The target is a PUA domain-containing protein from Thermoprotei.

Target sequence: MVQRPSPKTLARLRAIADYQFFPGAGEVLVPDNARVLVSRNTGRVRAVVGDMGILASIRASDYRYILRYPGARLLHASTEPPLLRVFVANEVADEIRRGGNLFARHVLYIDEDLRPWDEVLIVDEDDRLCGVGRLLLSPSEILYFTRGVAVLTRDSEWSGGGVEG

Starting minibinder sequence: GPKDAPLYKAVRVNFERMVKNGSSNIPLIDKPLNALDRMIEKLKDEKDPAERAMLRKTEKLYREVEAYKAAQ

This is the structural model for those sequences.
């Protein structure tokens, strides 16, 4: 059921985002007018819903946010490089926009504070948001070894269709 | 002040943090140099005064990172 969060629930949801992302992220990712999707069976919040759709879901096992593109846009707009960012070469940025995964060899630079399993913002060389996903390799692993998939892209600028065409 | 290019800002912030903390992670030092080098190549032929100023800032940061690496 989609509903308005209580003040206590709102504060809790914001605290989780602050811890996971950065101090102040909670007010950005869970704005005052946000709604929540609540499981009927468990009473747990499953997602945060904004004006443009689902901003993020919440994984039941560890209470971490899983970003969708609209939520990623909010975090991107409220932050400056390098925070949360993985920079992709412009030559492959459109592949990310279409939902492709990011390979380590195409990473130009990365926020050094990121850790595997973090939700990360994939940006092009001009800091335009391309997509959002789960980091699979540490910054050191990406920059030192340049092998394998660095980010599993979950959502992207063009995944909703129509923008390209 | 003038708007810094995103990759320049990213390198600047991380480099200043590295210097402040006394870090000497050589692979991370090389990656900033490569990123700055890519920017220099993009800017070197530009004639716009703002882009020329960005080029000079980027070259200066390149030299700072390079000197820090050499001192390690």

All structures and binding outcomes here come from computational prediction rather than measurement.

## Round 1

R17K replaces an arginine in binder helix 1 that forms a salt bridge with target D113. Predicted binding is about the same as for the starting design, which remains the template for further replacements. Lysine keeps the bridge, suggesting that either positive side chain serves.

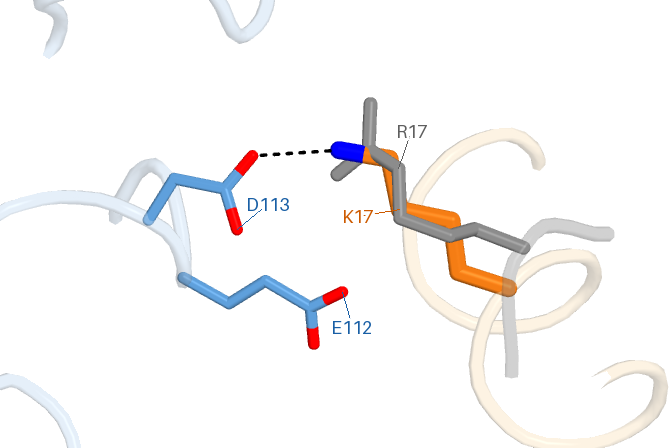
R17K beside target E112 and D113, with the old side chain gray, the new one orange and target residues blue. These views use one predicted model apiece and draw its polar contacts as dashes; the discussion ignores those that don't recur across predictions.

## Round 2

N14L replaces a helix 1 asparagine that hydrogen-bonds to target Y109 and lies against Y109 and E112. Computed affinity falls far below the template's. No reliable pose emerges, but a bulkier, apolar side chain may be ill suited beside the charged E112.

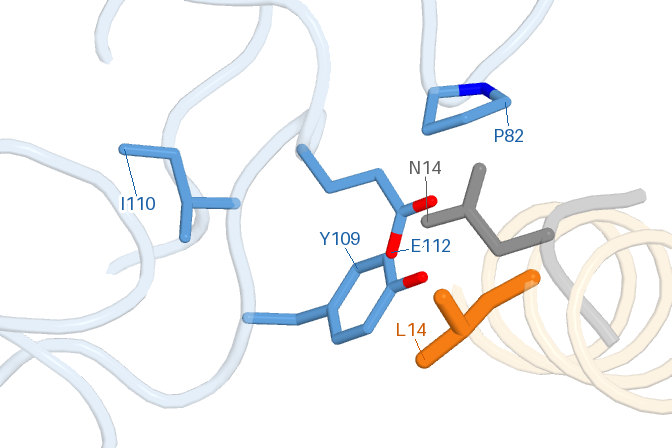
N14L near target P82, Y109, I110 and E112.

## Round 3

A10I+V13M+K31D alters two helices. In helix 1, A10 touches target P82, F87 and Y109, and V13 touches P82. In helix 2, K31 hydrogen-bonds to the target's V107 backbone and contacts L108, Y109 and L143. The variant is predicted to underperform the template badly. Its placement is uncertain, and no single replacement can be blamed.

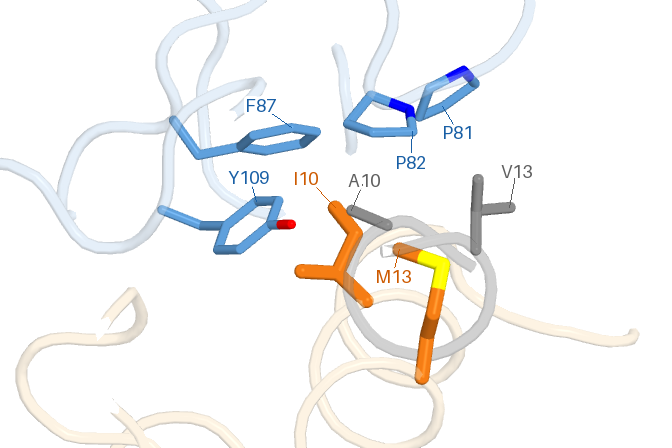
A10I+V13M near target P81, P82, F87 and Y109.

## Round 4

K31L alone removes the lysine that reaches target V107, L108, Y109 and L143. With this replacement, predicted binding goes up, and the variant becomes the template. Leucine rests on target Y109, I110 and L143, while binder L7, A10 and L28 gain contacts with target Y109, P81 and P139, respectively. This hydrophobic patch probably prefers an apolar partner to a partly buried charge, even at the cost of a hydrogen bond.

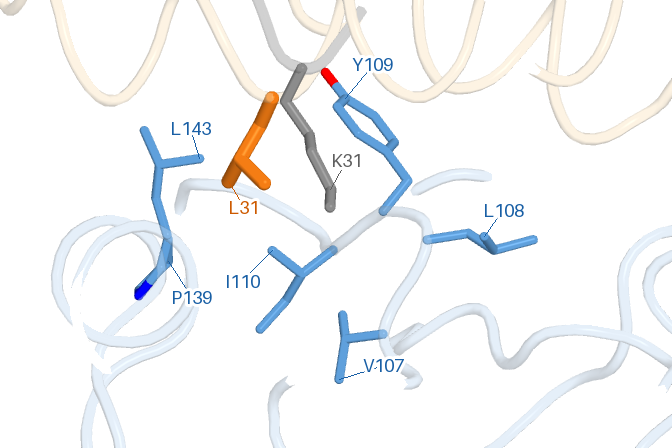
K31L among target V107, L108, Y109, I110, P139 and L143.

## Round 5

A10R enlarges the alanine nestled among target P81, P82, F87 and Y109. Modeling suggests a large loss of affinity relative to the template. The binder adopts another pose, with arginine hydrogen-bonding to the backbone of target A104, V107 and L143. The original niche probably cannot hold a long, charged side chain.

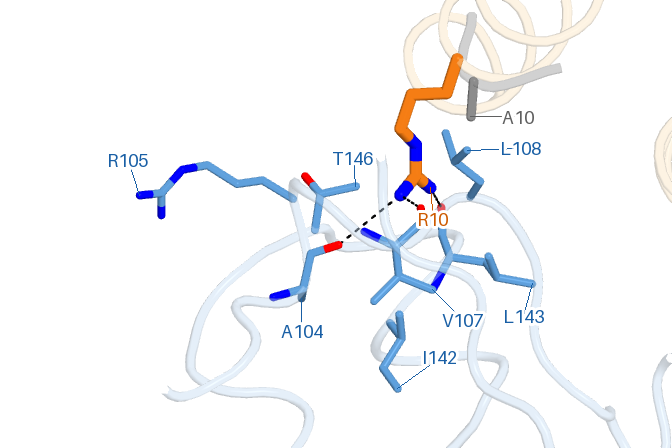
A10R near target A104, V107 and L143, with the old binder laid onto the new pose.

## Round 6

K42E reverses the charge of a helix 2 lysine paired with target E125. Binding is predicted to be far looser than the template's. No dependable pose is found, but repulsion between the two glutamates is a plausible cause.

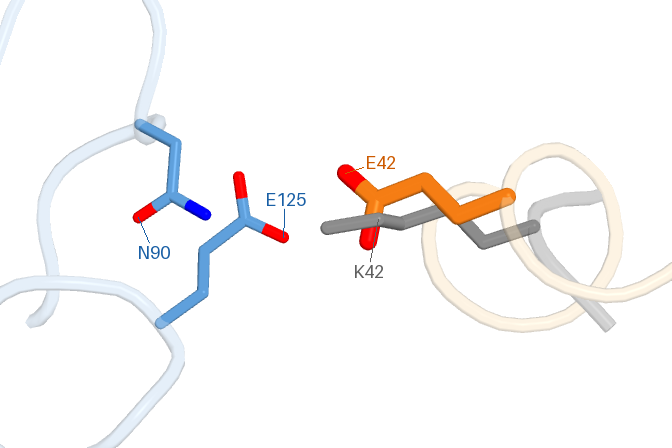
K42E near target N90 and E125.

## Round 7

A35I adds bulk to a helix 2 alanine lying against target Y109. The prediction flags it as much weaker than the template. Isoleucine touches target L108 instead, and binder L7 and D30 lose contact with target Y109 and L143, respectively. The branched side chain may prop the helices away from the surface.

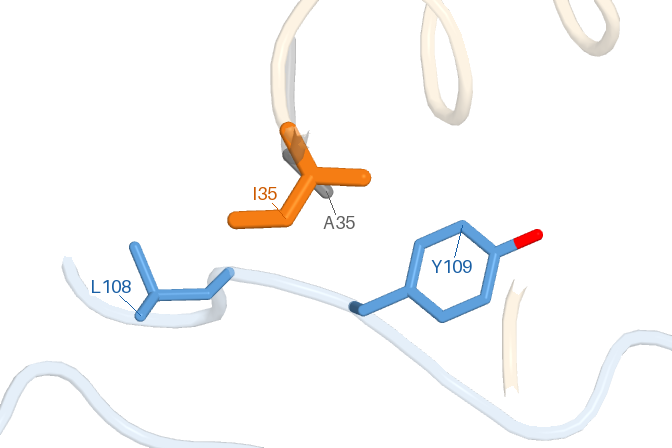
A35I beside target L108 and Y109.

## Round 8

P6Y replaces a proline early in helix 1 that touches target D126 and D127. Computed affinity decreases sharply relative to the template. In an altered pose, tyrosine meets target P81, P82, F87 and Y109, suggesting that its ring competes for the niche normally held by binder A10.

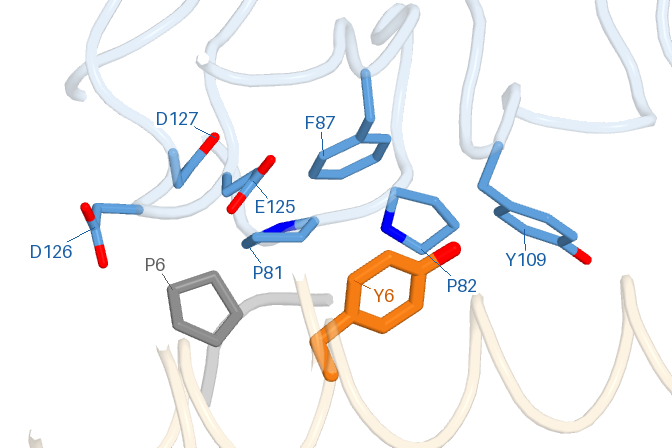
P6Y with target P81, P82, F87, Y109, D126 and D127.

## Round 9

R38K shortens a helix 2 residue that forms salt bridges with target E91 and E125 and leans on L108. In the model, this binder underperforms the template. Lysine retains only the L108 contact, so positive charge seems insufficient without a polar bond to the target.

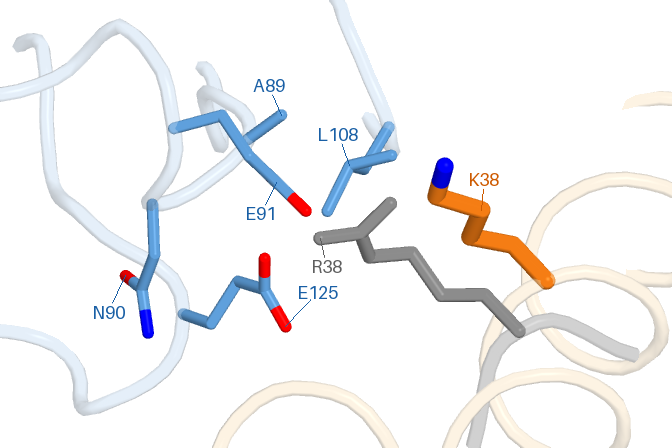
R38K near target E91, L108 and E125.

## Round 10

L7P replaces the helix 1 leucine resting on target F87 and Y109. Expected binding drops far below the template's, and the binder cannot be placed reliably. Proline probably sacrifices hydrophobic contact and may distort the helix.

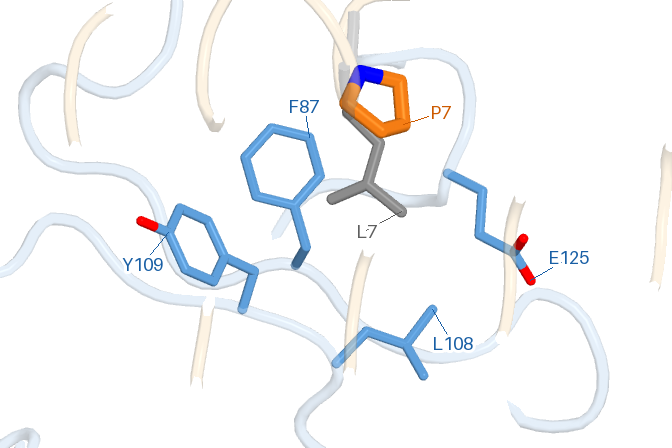
L7P laid onto the earlier pose, near target F87, L108, Y109 and E125.

## Round 11

L7Y+A10L+A35R enlarges three binder residues around target Y109, of which L7 also touches target F87, and A10 touches P81, P82 and F87. Modeling suggests much less affinity than the template has. No convincing pose remains; crowding is plausible, though the individual effects are unresolved.

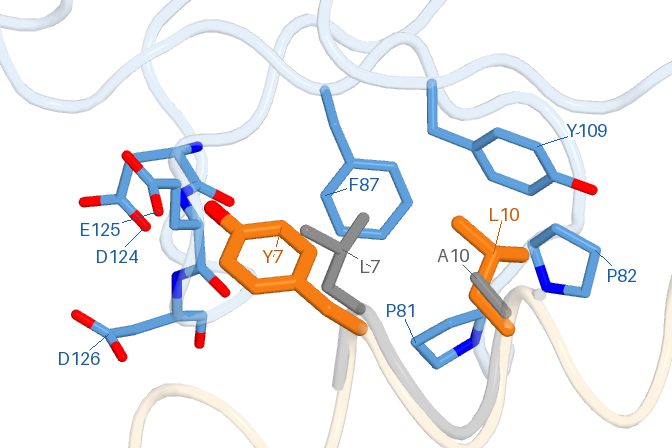
L7Y+A10L laid onto the earlier pose, near target P81, P82, F87 and Y109.

## Round 12

L7M+L31M+R38W changes binder L7, on target F87 and Y109; binder L31, on target Y109, I110 and L143; and binder R38, which engages target E91, E125 and L108. Predicted binding is looser than the template's. M7 contacts target F87, L108 and E125, M31 adds target P139 and I142, and W38 lies against L108 and E125 without salt bridges. Broader packing may not repay the lost polar bonds, but no replacement is isolated.

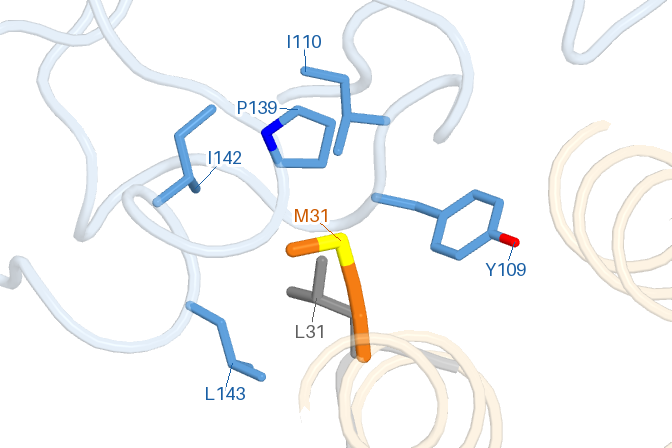
L31M among target Y109, I110, P139, I142 and L143.

## Round 13

R38Y exchanges the arginine that bridges target E91 and E125 and touches L108. The variant is predicted to bind more tightly and becomes the template, retaining K31L. Tyrosine lies against target L108 and E125 and hydrogen-bonds to E125. Combining ring packing with a polar bond may explain why it fares better than lysine.

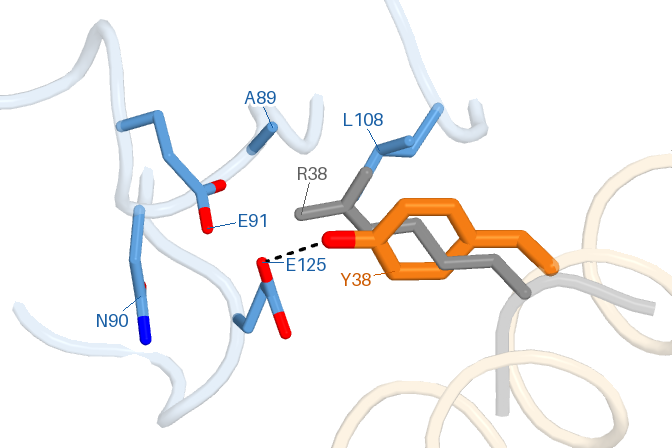
R38Y near target E91, L108 and E125.

## Round 14

L7M alone replaces the leucine now touching target F87, L108 and Y109. Computed affinity is greatly reduced relative to the template. Methionine appears at a different patch, on target I16, Y19 and Y63, suggesting that leucine's branched shape helps seat helix 1 at the original site.

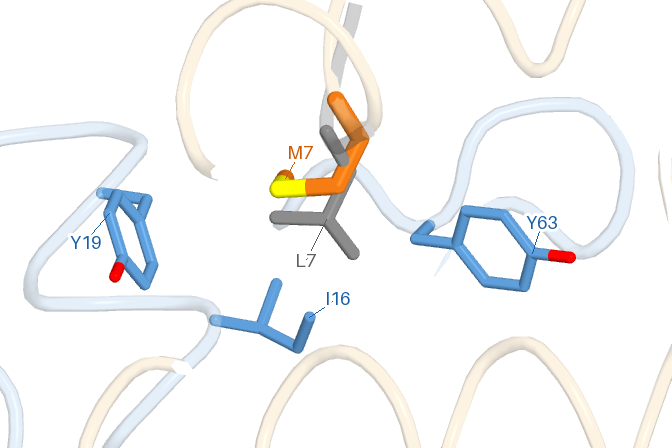
L7M near target I16, Y19 and Y63, with the old binder laid onto the new pose.

## Round 15

N14D+R17K+N25D alters helix 1 and the following loop. Binder N14 hydrogen-bonds to target Y109 and touches E112, R17 pairs with target D113, and N25 grazes target E112. The variant is predicted to fall far short of the template, with no settled pose. Since R17K alone is neutral in an earlier template, the aspartates are the likelier cause, perhaps through repulsion from E112 and D113.

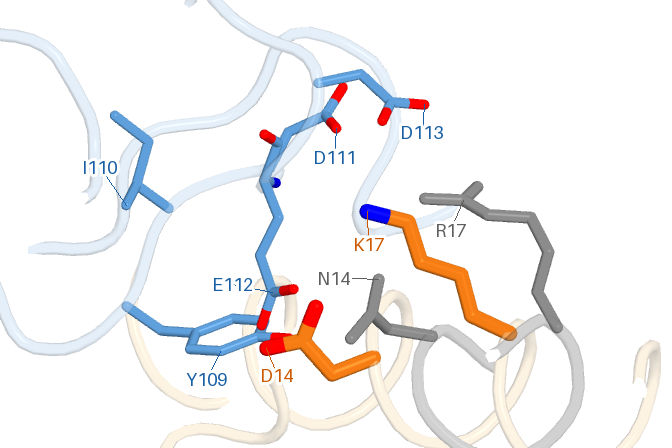
N14D+R17K laid onto the earlier pose, near target Y109, E112 and D113.

## Round 16

A10F+V11L+R17Y changes helix 1, where A10 sits among target P81, P82, F87 and Y109, V11 touches target Y109, and R17 pairs with target D113. Predicted binding goes down steeply from the template's. No trustworthy pose is available, though crowding and a lost salt bridge could both contribute.

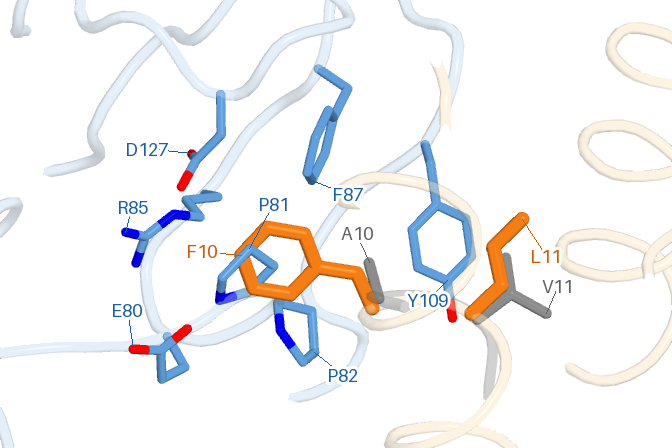
A10F+V11L laid onto the earlier pose, near target P81, P82, F87 and Y109.

## Round 17

N14G+R17K+P27G replaces the asparagine contacting target Y109 and E112, the arginine paired with D113, and a loop proline whose backbone hydrogen-bonds to target Y144. Modeling suggests a gain in affinity, and all three enter the template. G14 only brushes target P82, Y109 and E112, K17 and G27 preserve their predecessors' bonds, and binder L7 loses contact with Y109. The asparagine's hydrogen bond thus seems dispensable here. These contacts do not explain the gain, and neither glycine is tested alone.

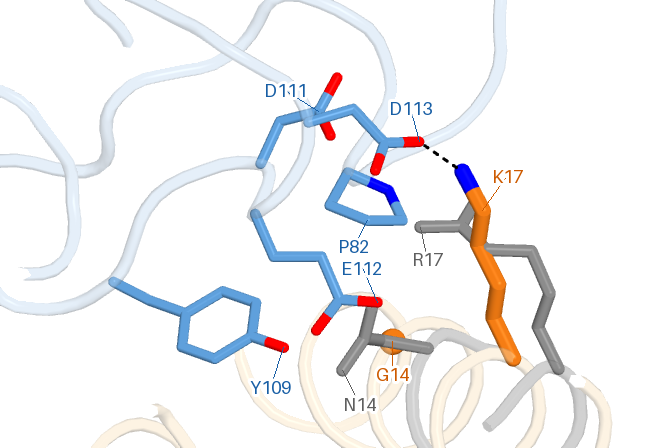
N14G+R17K near target P82, Y109, E112 and D113.

## Round 18

L28V shortens a loop leucine touching target E112, P139 and S140. Predicted binding is on par with the template, which is kept. Valine contacts target P139, S140 and L143, so this site appears to accept either aliphatic residue.

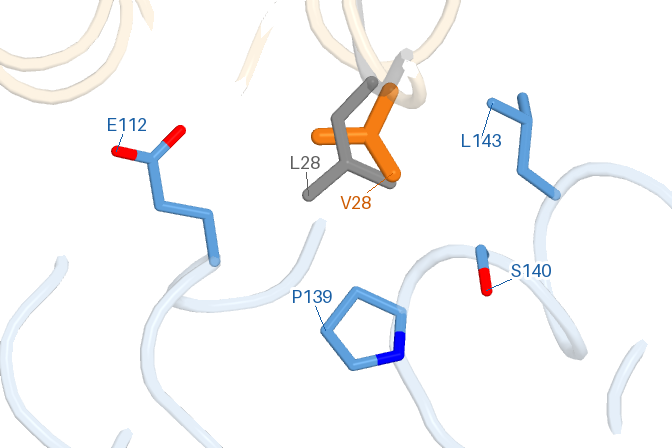
L28V near target E112, P139, S140 and L143.

## Final design and target preferences

The best design carries N14G+R17K+P27G+K31L+R38Y. It is predicted to bind far better than the starting design, through a confidently modeled interface.

Final sequence: GPKDAPLYKAVRVGFEKMVKNGSSNIGLIDLPLNALDYMIEKLKDEKDPAERAMLRKTEKLYREVEAYKAAQ

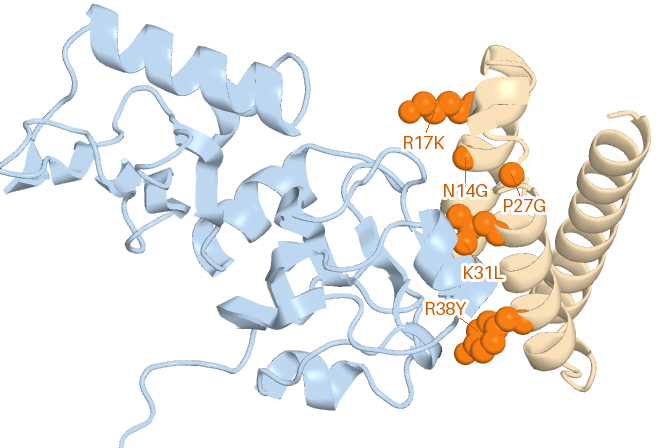
The final complex, with the target pale blue, the binder pale orange and side chains that differ from the start as orange spheres.

The predictions favor a close-fitting apolar face over target F87, L108, Y109 and I110, with leucines at binder positions 7 and 31 and alanines at 10 and 35, supported by binder V11 and P32. Around this core, they favor proline at 6, tyrosine at 38 and lysine at 42 to engage the target's E125–D127 loop, and either arginine or lysine at 17 for target D113. The binder loop accepts leucine or valine at 28, while glycines at 14 and 27 are supported only together, alongside R17K.

The predictions disfavor added bulk at binder positions 6, 10 and 35, proline or methionine at 7, leucine at 14 and lysine at 38. They also argue against acidic side chains facing target E125 and, less certainly, E112 and D113.